The target, a toxin from Pseudomonadota: MPYTLSKKAEQDLISIFVDGAQQFGEMQARKYHSELKMVFELLAENPLANRERVEFFPPIRIHPHKAHLLVYAADVSQGVYFVRILHQREDWRNTTFLGS

The starting binder, a 122-residue nanobody numbered sequentially along its chain: QVQLQESGGGLVQAGGSLRLSCAASGSISSFDQVGWYRQAPGKEREFVATINSEGRLFYADSVKGRFTISRDNAKNTVYLQMNSLKPEDTAVYYCAVALSSDIYYRTDSLYWGQGTQVTVSS

Predicted starting complex, target first:
Amino acid sequence: MPYTLSKKAEQDLISIFVDGAQQFGEMQARKYHSELKMVFELLAENPLANRERVEFFPPIRIHPHKAHLLVYAADVSQGVYFVRILHQREDWRNTTFLGS
Amino acid sequence: QVQLQESGGGLVQAGGSLRLSCAASGSISSFDQVGWYRQAPGKEREFVATINSEGRLFYADSVKGRFTISRDNAKNTVYLQMNSLKPEDTAVYYCAVALSSDIYYRTDSLYWGQGTQVTVSS
């Protein structure tokens, strides 16, 4: 596999699917789920596309996709490790503001 | 309150080895990320290595292949084995931990040790 998901990222992905199925129907939820997997593969092929954010532990990279932020760490020998899949309106901006 | 105490620093010749230890108050099994940073004089604090609660290892490129991080939850201790040391590795080494609630943390929310000096002579 060109990428790995953390246990929390797996839970995030499940929650996104369940919420999407409830709000938009199962067909749309499956489409978005497949779309996210394609983005995971794209990032695994080009892991340095997003800048490294050293203010986080471990240093991470963030890729926005539609309503979500794909939070990952990149390692040439271990591949891409997705840490979280967060909704864009979560309090990450407040954390960034405090860190600036 | 979490308290961290580093030990194992010292003076070593280039090519040598040191093993750093970080003893934590409270169980490190409740910490998601544990790891090491370093700061050389006149430079910013630099990421060295972490190990998370899932056993996933992360290393800075500058130390990969030379340093090994490990944790011993029974001894409540984090280790950094440093081999093939270079003068560029001279720095104060800090232990850092994040509490178990998320594997995504800002550095300003971490618990830090006081640091241990490592000096590598040429």

The site centred on the toxin's E55 to P59 loop and the strands beside it. The nanobody gathered Q33, Y37, T50 and L110 around toxin F57, set CDR2 against toxin Y81 and Q78, and laid CDR3 along the loop. Structures and binding outcomes here are all computed, and none was tested experimentally.

The first design combined Q33->L, S101->E and D108->E. Q33 lay against toxin F57 and P58, S101 made a backbone hydrogen bond to toxin K8, and D108 had no stable partner. Binding held steady in the model. Leucine kept the packing, E101 only grazed K8 and E108 found nothing, so the starting sequence remained the current lead.

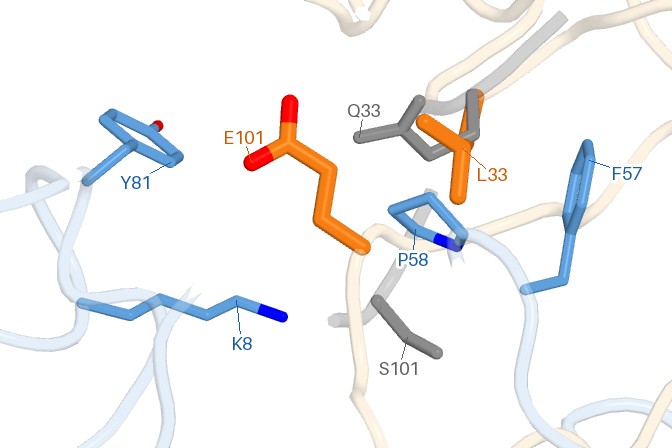
Q33->L and S101->E near toxin K8, F57, P58 and Y81, with old side chains gray, new ones orange and target residues blue. The close-ups each come from a single predicted structure, whose polar contacts are dashed; the text counts only contacts that most of the models share.

Next came D108->F alone, at that same unengaged position. The predicted hold was looser, and the complex could not be placed with confidence. Contacts do not explain this, though a bulky ring may have disturbed CDR3.

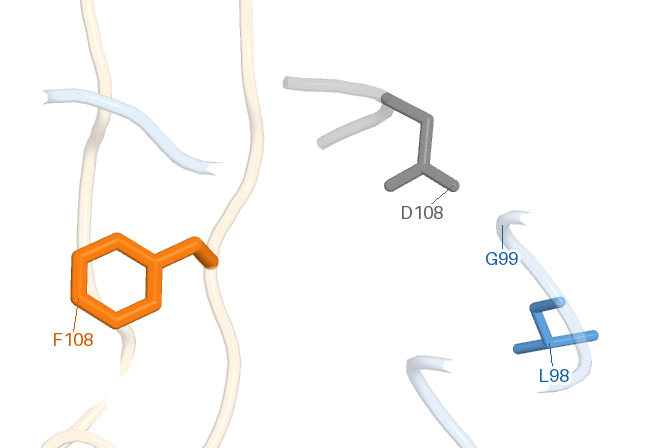
D108->F laid onto the earlier pose, near toxin L98 and G99.

With D102->Q, replacing an aspartate salt-bridged to toxin R84, the predicted grip was about the same. Glutamine rested on toxin T96 and made a backbone hydrogen bond to K8, perhaps offsetting the lost charge pair.

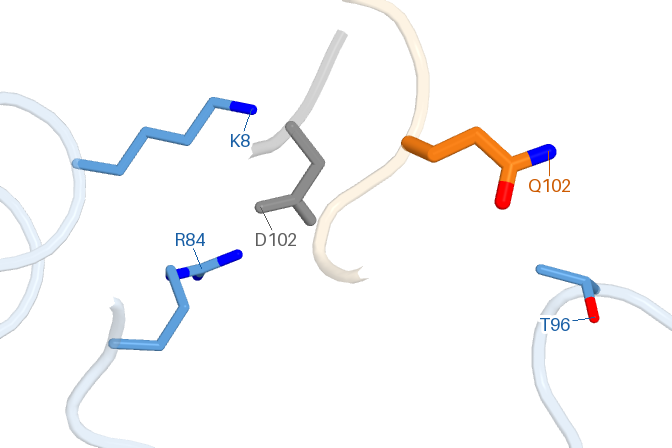
D102->Q with toxin K8, R84 and T96.

V34->L and A98->I enlarged two residues that only brushed toxin F57. Modelled binding stayed level. I98 now packed against that ring, but L34 stayed peripheral and binder Y104 lost toxin V71, possibly an even trade.

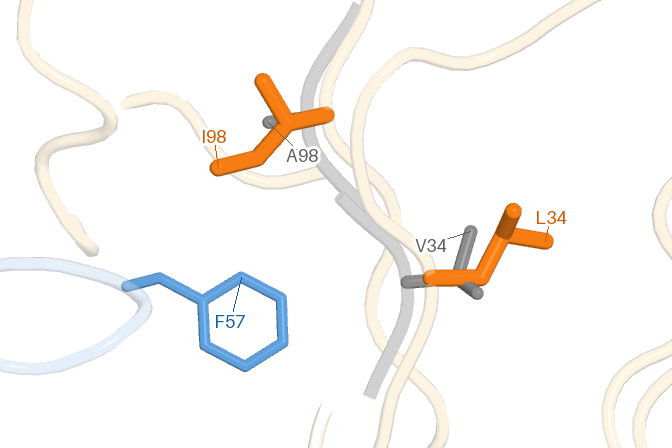
A98->I and V34->L around toxin F57.

Another design joined V34->T, at the edge of toxin F57, with R56->I and D102->K. R56 had hydrogen-bonded to toxin Q78 and leaned on Y81, while D102 paired with R84. The computed hold was neither tighter nor looser. I56 kept only Y81 and K102 settled on toxin T96, suggesting that the original polar links were dispensable at this stage.

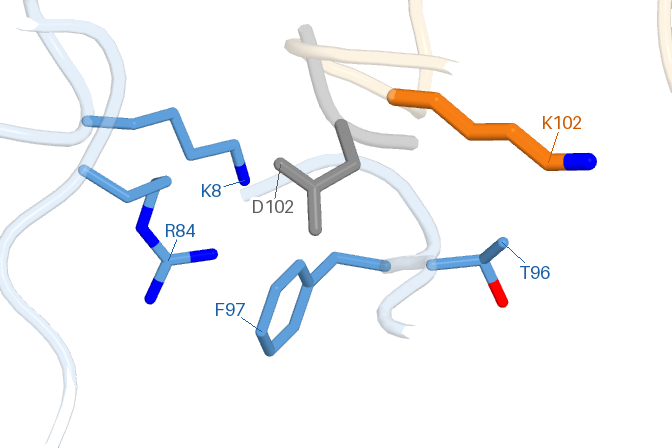
D102->K with toxin K8, R84, T96 and F97.

R56->H replaced the same arginine, alongside T107->S at a residue paired backbone to backbone with toxin E55. The predicted grip improved, and this became the current lead. H56 packed on toxin Y81, S107 added a second hydrogen bond to the E55 backbone, and binder Y104 gained a bond to the backbone of toxin W92. Either edit could have been responsible.

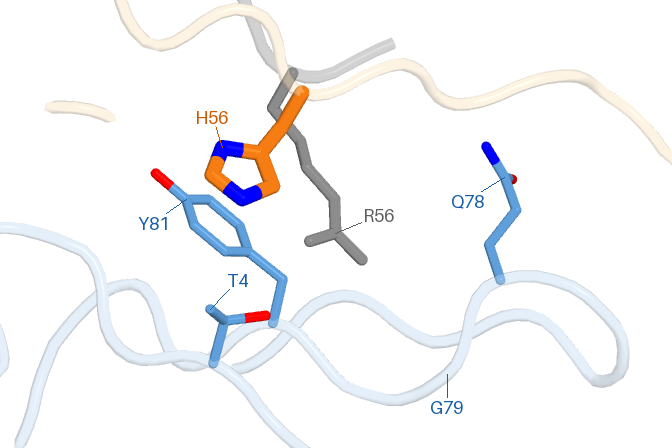
R56->H with toxin T4, Q78, G79 and Y81.

T50->L, L57->F and S109->D followed. T50 touched toxin F57, the L57 backbone bonded to toxin Q78, and S109 had no lasting contact. Binding was essentially unchanged in the model. The pose shifted, with L50 reaching toxin P58 and the new phenylalanine lying on Q78, but binder F47 lost toxin F57. Packing seems to have been merely redistributed.

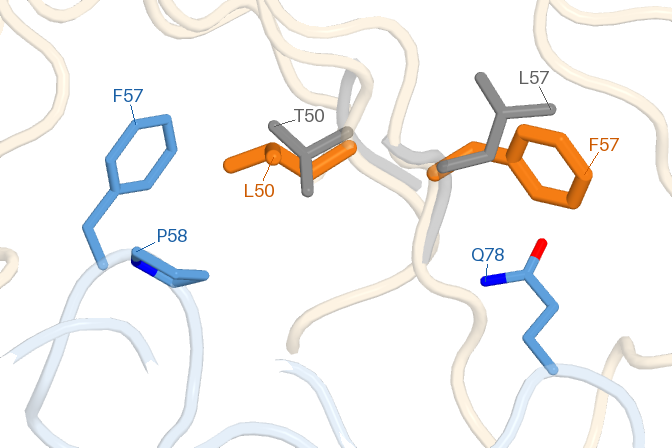
T50->L and L57->F with toxin F57, P58 and Q78.

Q33->E put a charge beside toxin F57 and P58, while H56->R restored arginine over toxin Y81. The predicted hold loosened. Both kept their packing and R56 bonded to toxin T4, but binder Y104 lost its W92 bond. A carboxylate may sit poorly against nonpolar rings, or the histidine may have been missed.

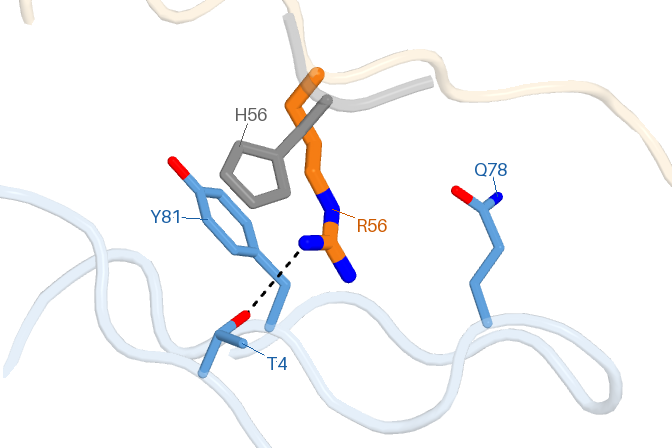
H56->R with toxin T4, Q78 and Y81.

With V34->I alone, at a residue that scarcely met toxin F57, the modelled grip was better, giving a new current lead. Isoleucine stayed peripheral, but binder F47 gained toxin P58 and binder D61 drew away from the like-charged toxin D75, although Y104 lost its W92 bond. The benefit was probably indirect, through packing within the nanobody.

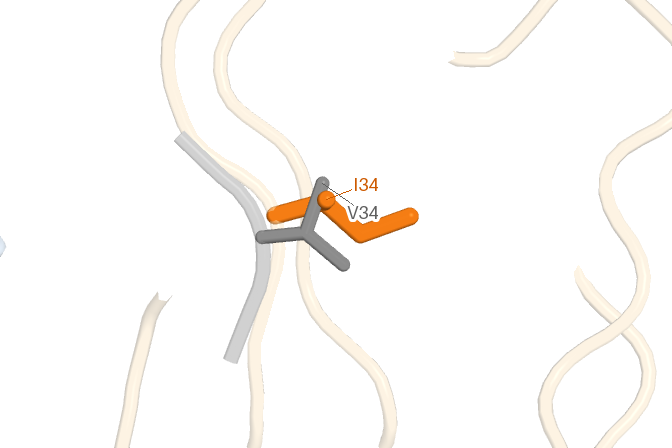
V34->I, with no target residue close enough to draw.

I34->V reversed that edit, together with L57->T at a leucine now only skimming toxin Q78. Predicted binding dropped. Threonine made two hydrogen bonds to Q78, but binder F47 lost toxin P58, consistent with I34 having supported that contact.

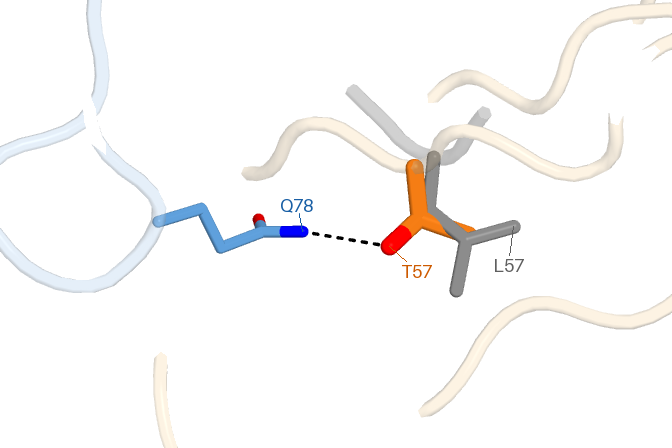
L57->T beside toxin Q78.

L57->T was then paired with S101->R, where serine by now hardly reached toxin K8. The computed hold was looser. T57 bonded to Q78 and R101 reached toxin F97 and L98, yet binder F47 lost P58, and Y104 and R106 lost toxin F56. The new contacts apparently did not repay losses at the central loop.

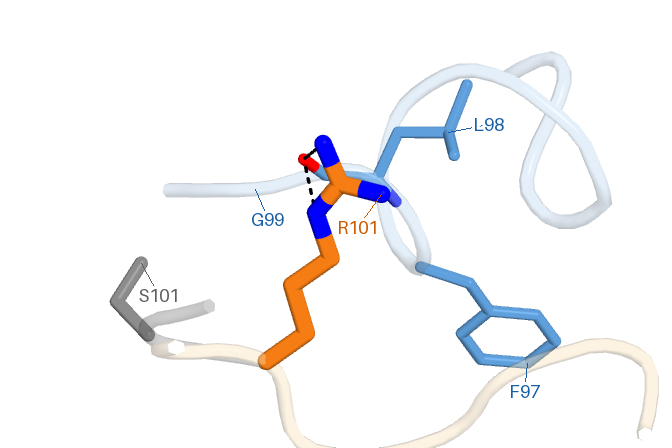
S101->R near toxin F97, L98 and G99, with the old binder laid onto the new pose.

S101->R appeared again with I103->G and S109->H. The old residues made only glancing contacts, with toxin K8, F57 and P58, and T96 respectively. The predicted grip strengthened, and the current lead took all three. R101 and G103 touched little, but H109 packed on toxin F97, while binder L99 met toxin L98 and binder S100 bonded to the T96 backbone. Glycine may have let CDR3 settle against the toxin's tail, though no edit was isolated.

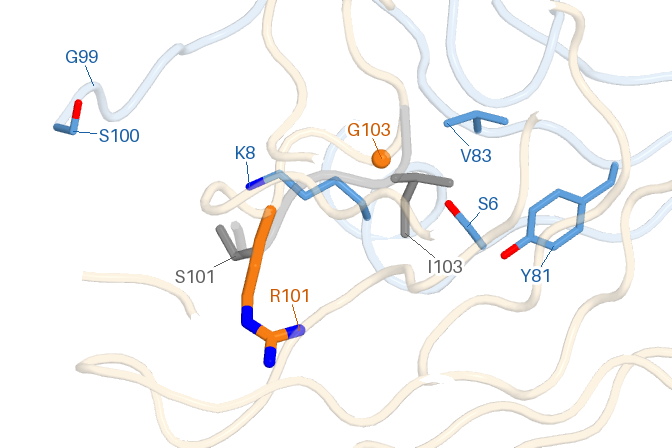
I103->G and S101->R with toxin S6, K8, Y81, V83, G99 and S100.

N52->S and D102->R came next. N52 hydrogen-bonded to toxin Y81, and D102 now bonded to toxin R84 and T96. Binding fell sharply in the model. Serine barely reached Y81, and R102 lost T96 and brought its positive charge close to R84. Repulsion is plausible, but lysine had been tolerated here before CDR3 engaged the tail, so context or the lost N52 bond may matter as much.

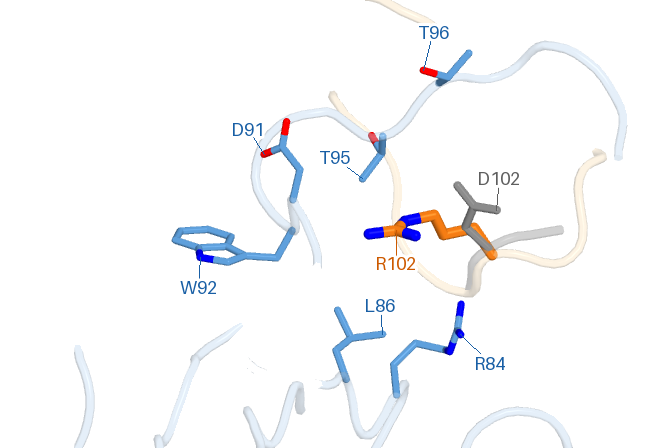
D102->R with toxin R84, L86, D91, W92, T95 and T96.

G35->D, L57->K and R106->S were made together. G35 and L57 just grazed toxin F57 and Q78 respectively, whereas R106 lay on toxin F56 and R93 and bonded to N94 and T95. The predicted hold was far looser, with no reliable placement of the binder. Losing the arginine's reach or putting an acid near F57 could each account for it.

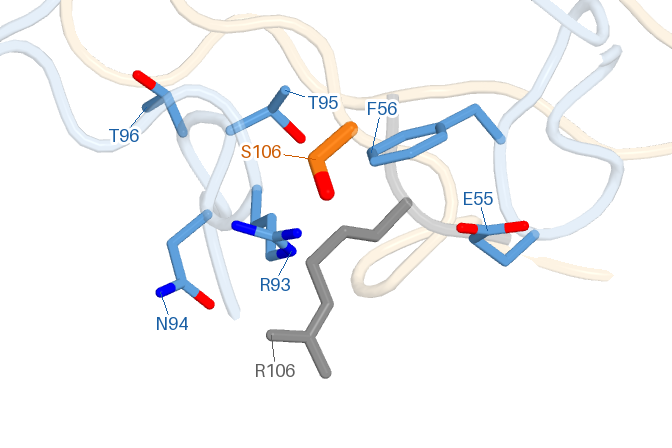
R106->S laid onto the earlier pose, with toxin E55, F56, R93, N94, T95 and T96.

H56->L altered the residue on toxin Y81, and Y104->V shortened one that nestled among toxin F56, I60, V71, V83, R84 and T95 and bonded to the W92 backbone. The modelled grip was much worse. Leucine kept Y81, but valine reached only toxin F56, V83 and L98, and binder L99 and S100 lost contacts with the tail. An underfilled pocket is the likelier cause.

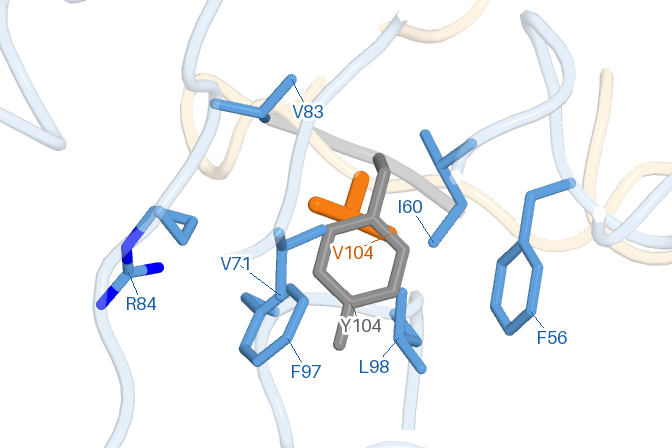
Y104->V with toxin F56, I60, V71, V83, R84, F97 and L98.

S100->G removed a side chain touching toxin T96 and L98, while H109->N replaced the ring on toxin F97. Predicted binding rose, and both edits entered the current lead. G100 gave up the T96 hydrogen bond and N109 kept F97, while binder T50 gained toxin P58 and A98 gained toxin F57. A more pliable CDR3 may have seated better.

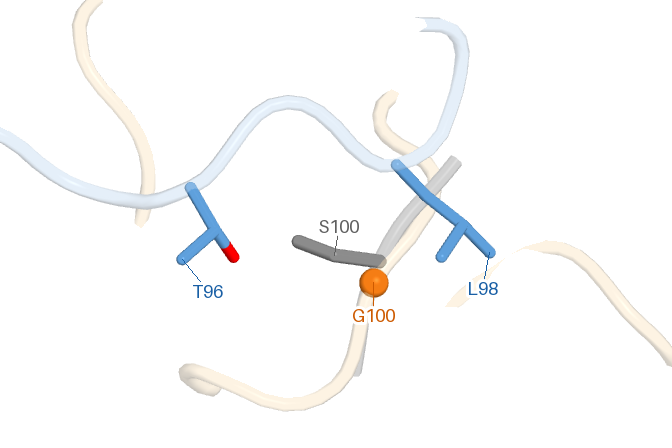
S100->G beside toxin T96 and L98.

Y105->V changed a residue whose backbone paired with toxin F57. The computed hold loosened. Valine kept that bond and packed on toxin F57 and T96, but binder D102 lost a bond to T96 and R106 lost one to T95, despite a renewed D102 salt bridge to toxin R84. Tyrosine probably helped position its neighbours.

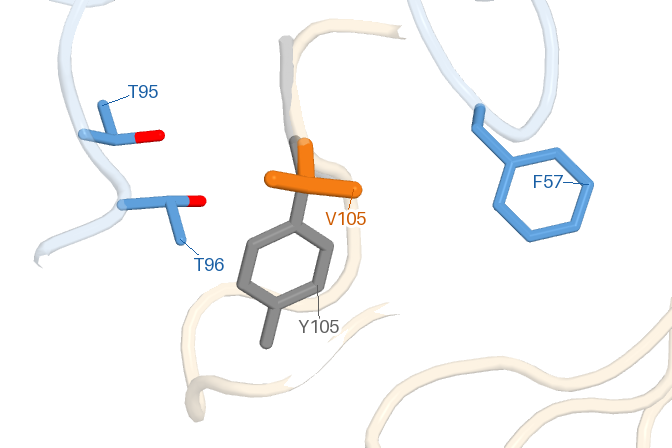
Y105->V with toxin F57, T95 and T96.

Q33->L, H56->W and L110->M replaced residues resting on toxin F57 and P58, Y81, and F57 respectively. The predicted grip was worse. All three kept their partners and W56 added toxin T4, but binder T50 lost toxin P58 and L99 lost toxin L98. The bulky tryptophan may have nudged the interface, though the contacts single out no edit.

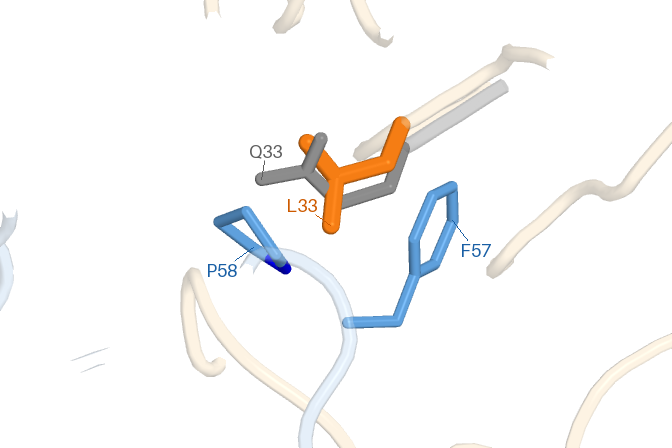
Q33->L against toxin F57 and P58.

The best design overall carried V34->I, R56->H, S100->G, S101->R, I103->G, T107->S and S109->N, and its predicted interface was confident and far better than the starting one.

Its sequence was: QVQLQESGGGLVQAGGSLRLSCAASGSISSFDQIGWYRQAPGKEREFVATINSEGHLFYADSVKGRFTISRDNAKNTVYLQMNSLKPEDTAVYYCAVALGRDGYYRSDNLYWGQGTQVTVSS

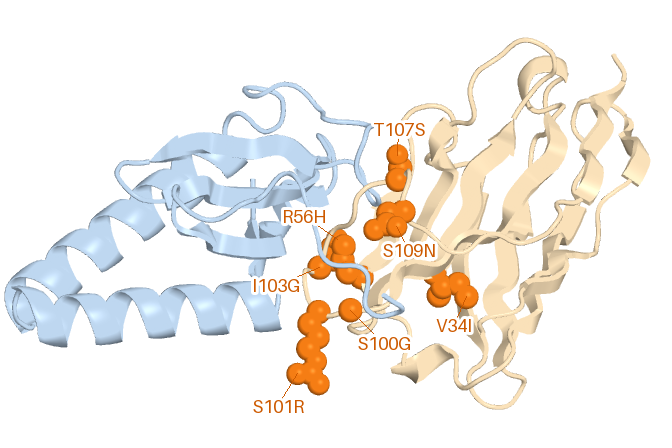
The final complex, with the target pale blue, the binder pale orange and side chains that differ from the start as orange spheres.

The predictions favor a binder that encloses toxin F57 and P58 with uncharged side chains, here Q33, Y37, F47, T50, A98 and L110, backed by isoleucine at 34. They favor a large aromatic at binder 104 for the pocket lined by toxin F56, I60, V71, V83 and L86, with Y105 and S107 pairing with the loop's backbone. Toxin Y81 was well served by hydrogen bonds from N52 and E54 and packing from H56 and F58. The toxin's tail, R93 to L98, suited aspartate at binder 102, arginine at 106, leucine at 99 and asparagine at 109, in a CDR3 with glycines at 100 and 103.

They argue against phenylalanine at binder 108 and valine at 105. Less certainly, since these edits came in combinations, they discourage shrinking 52, 104 or 106, acids at 33 or 35, arginine at 102 facing toxin R84, and threonine at 57, whose bonds to toxin Q78 never came with better predicted binding.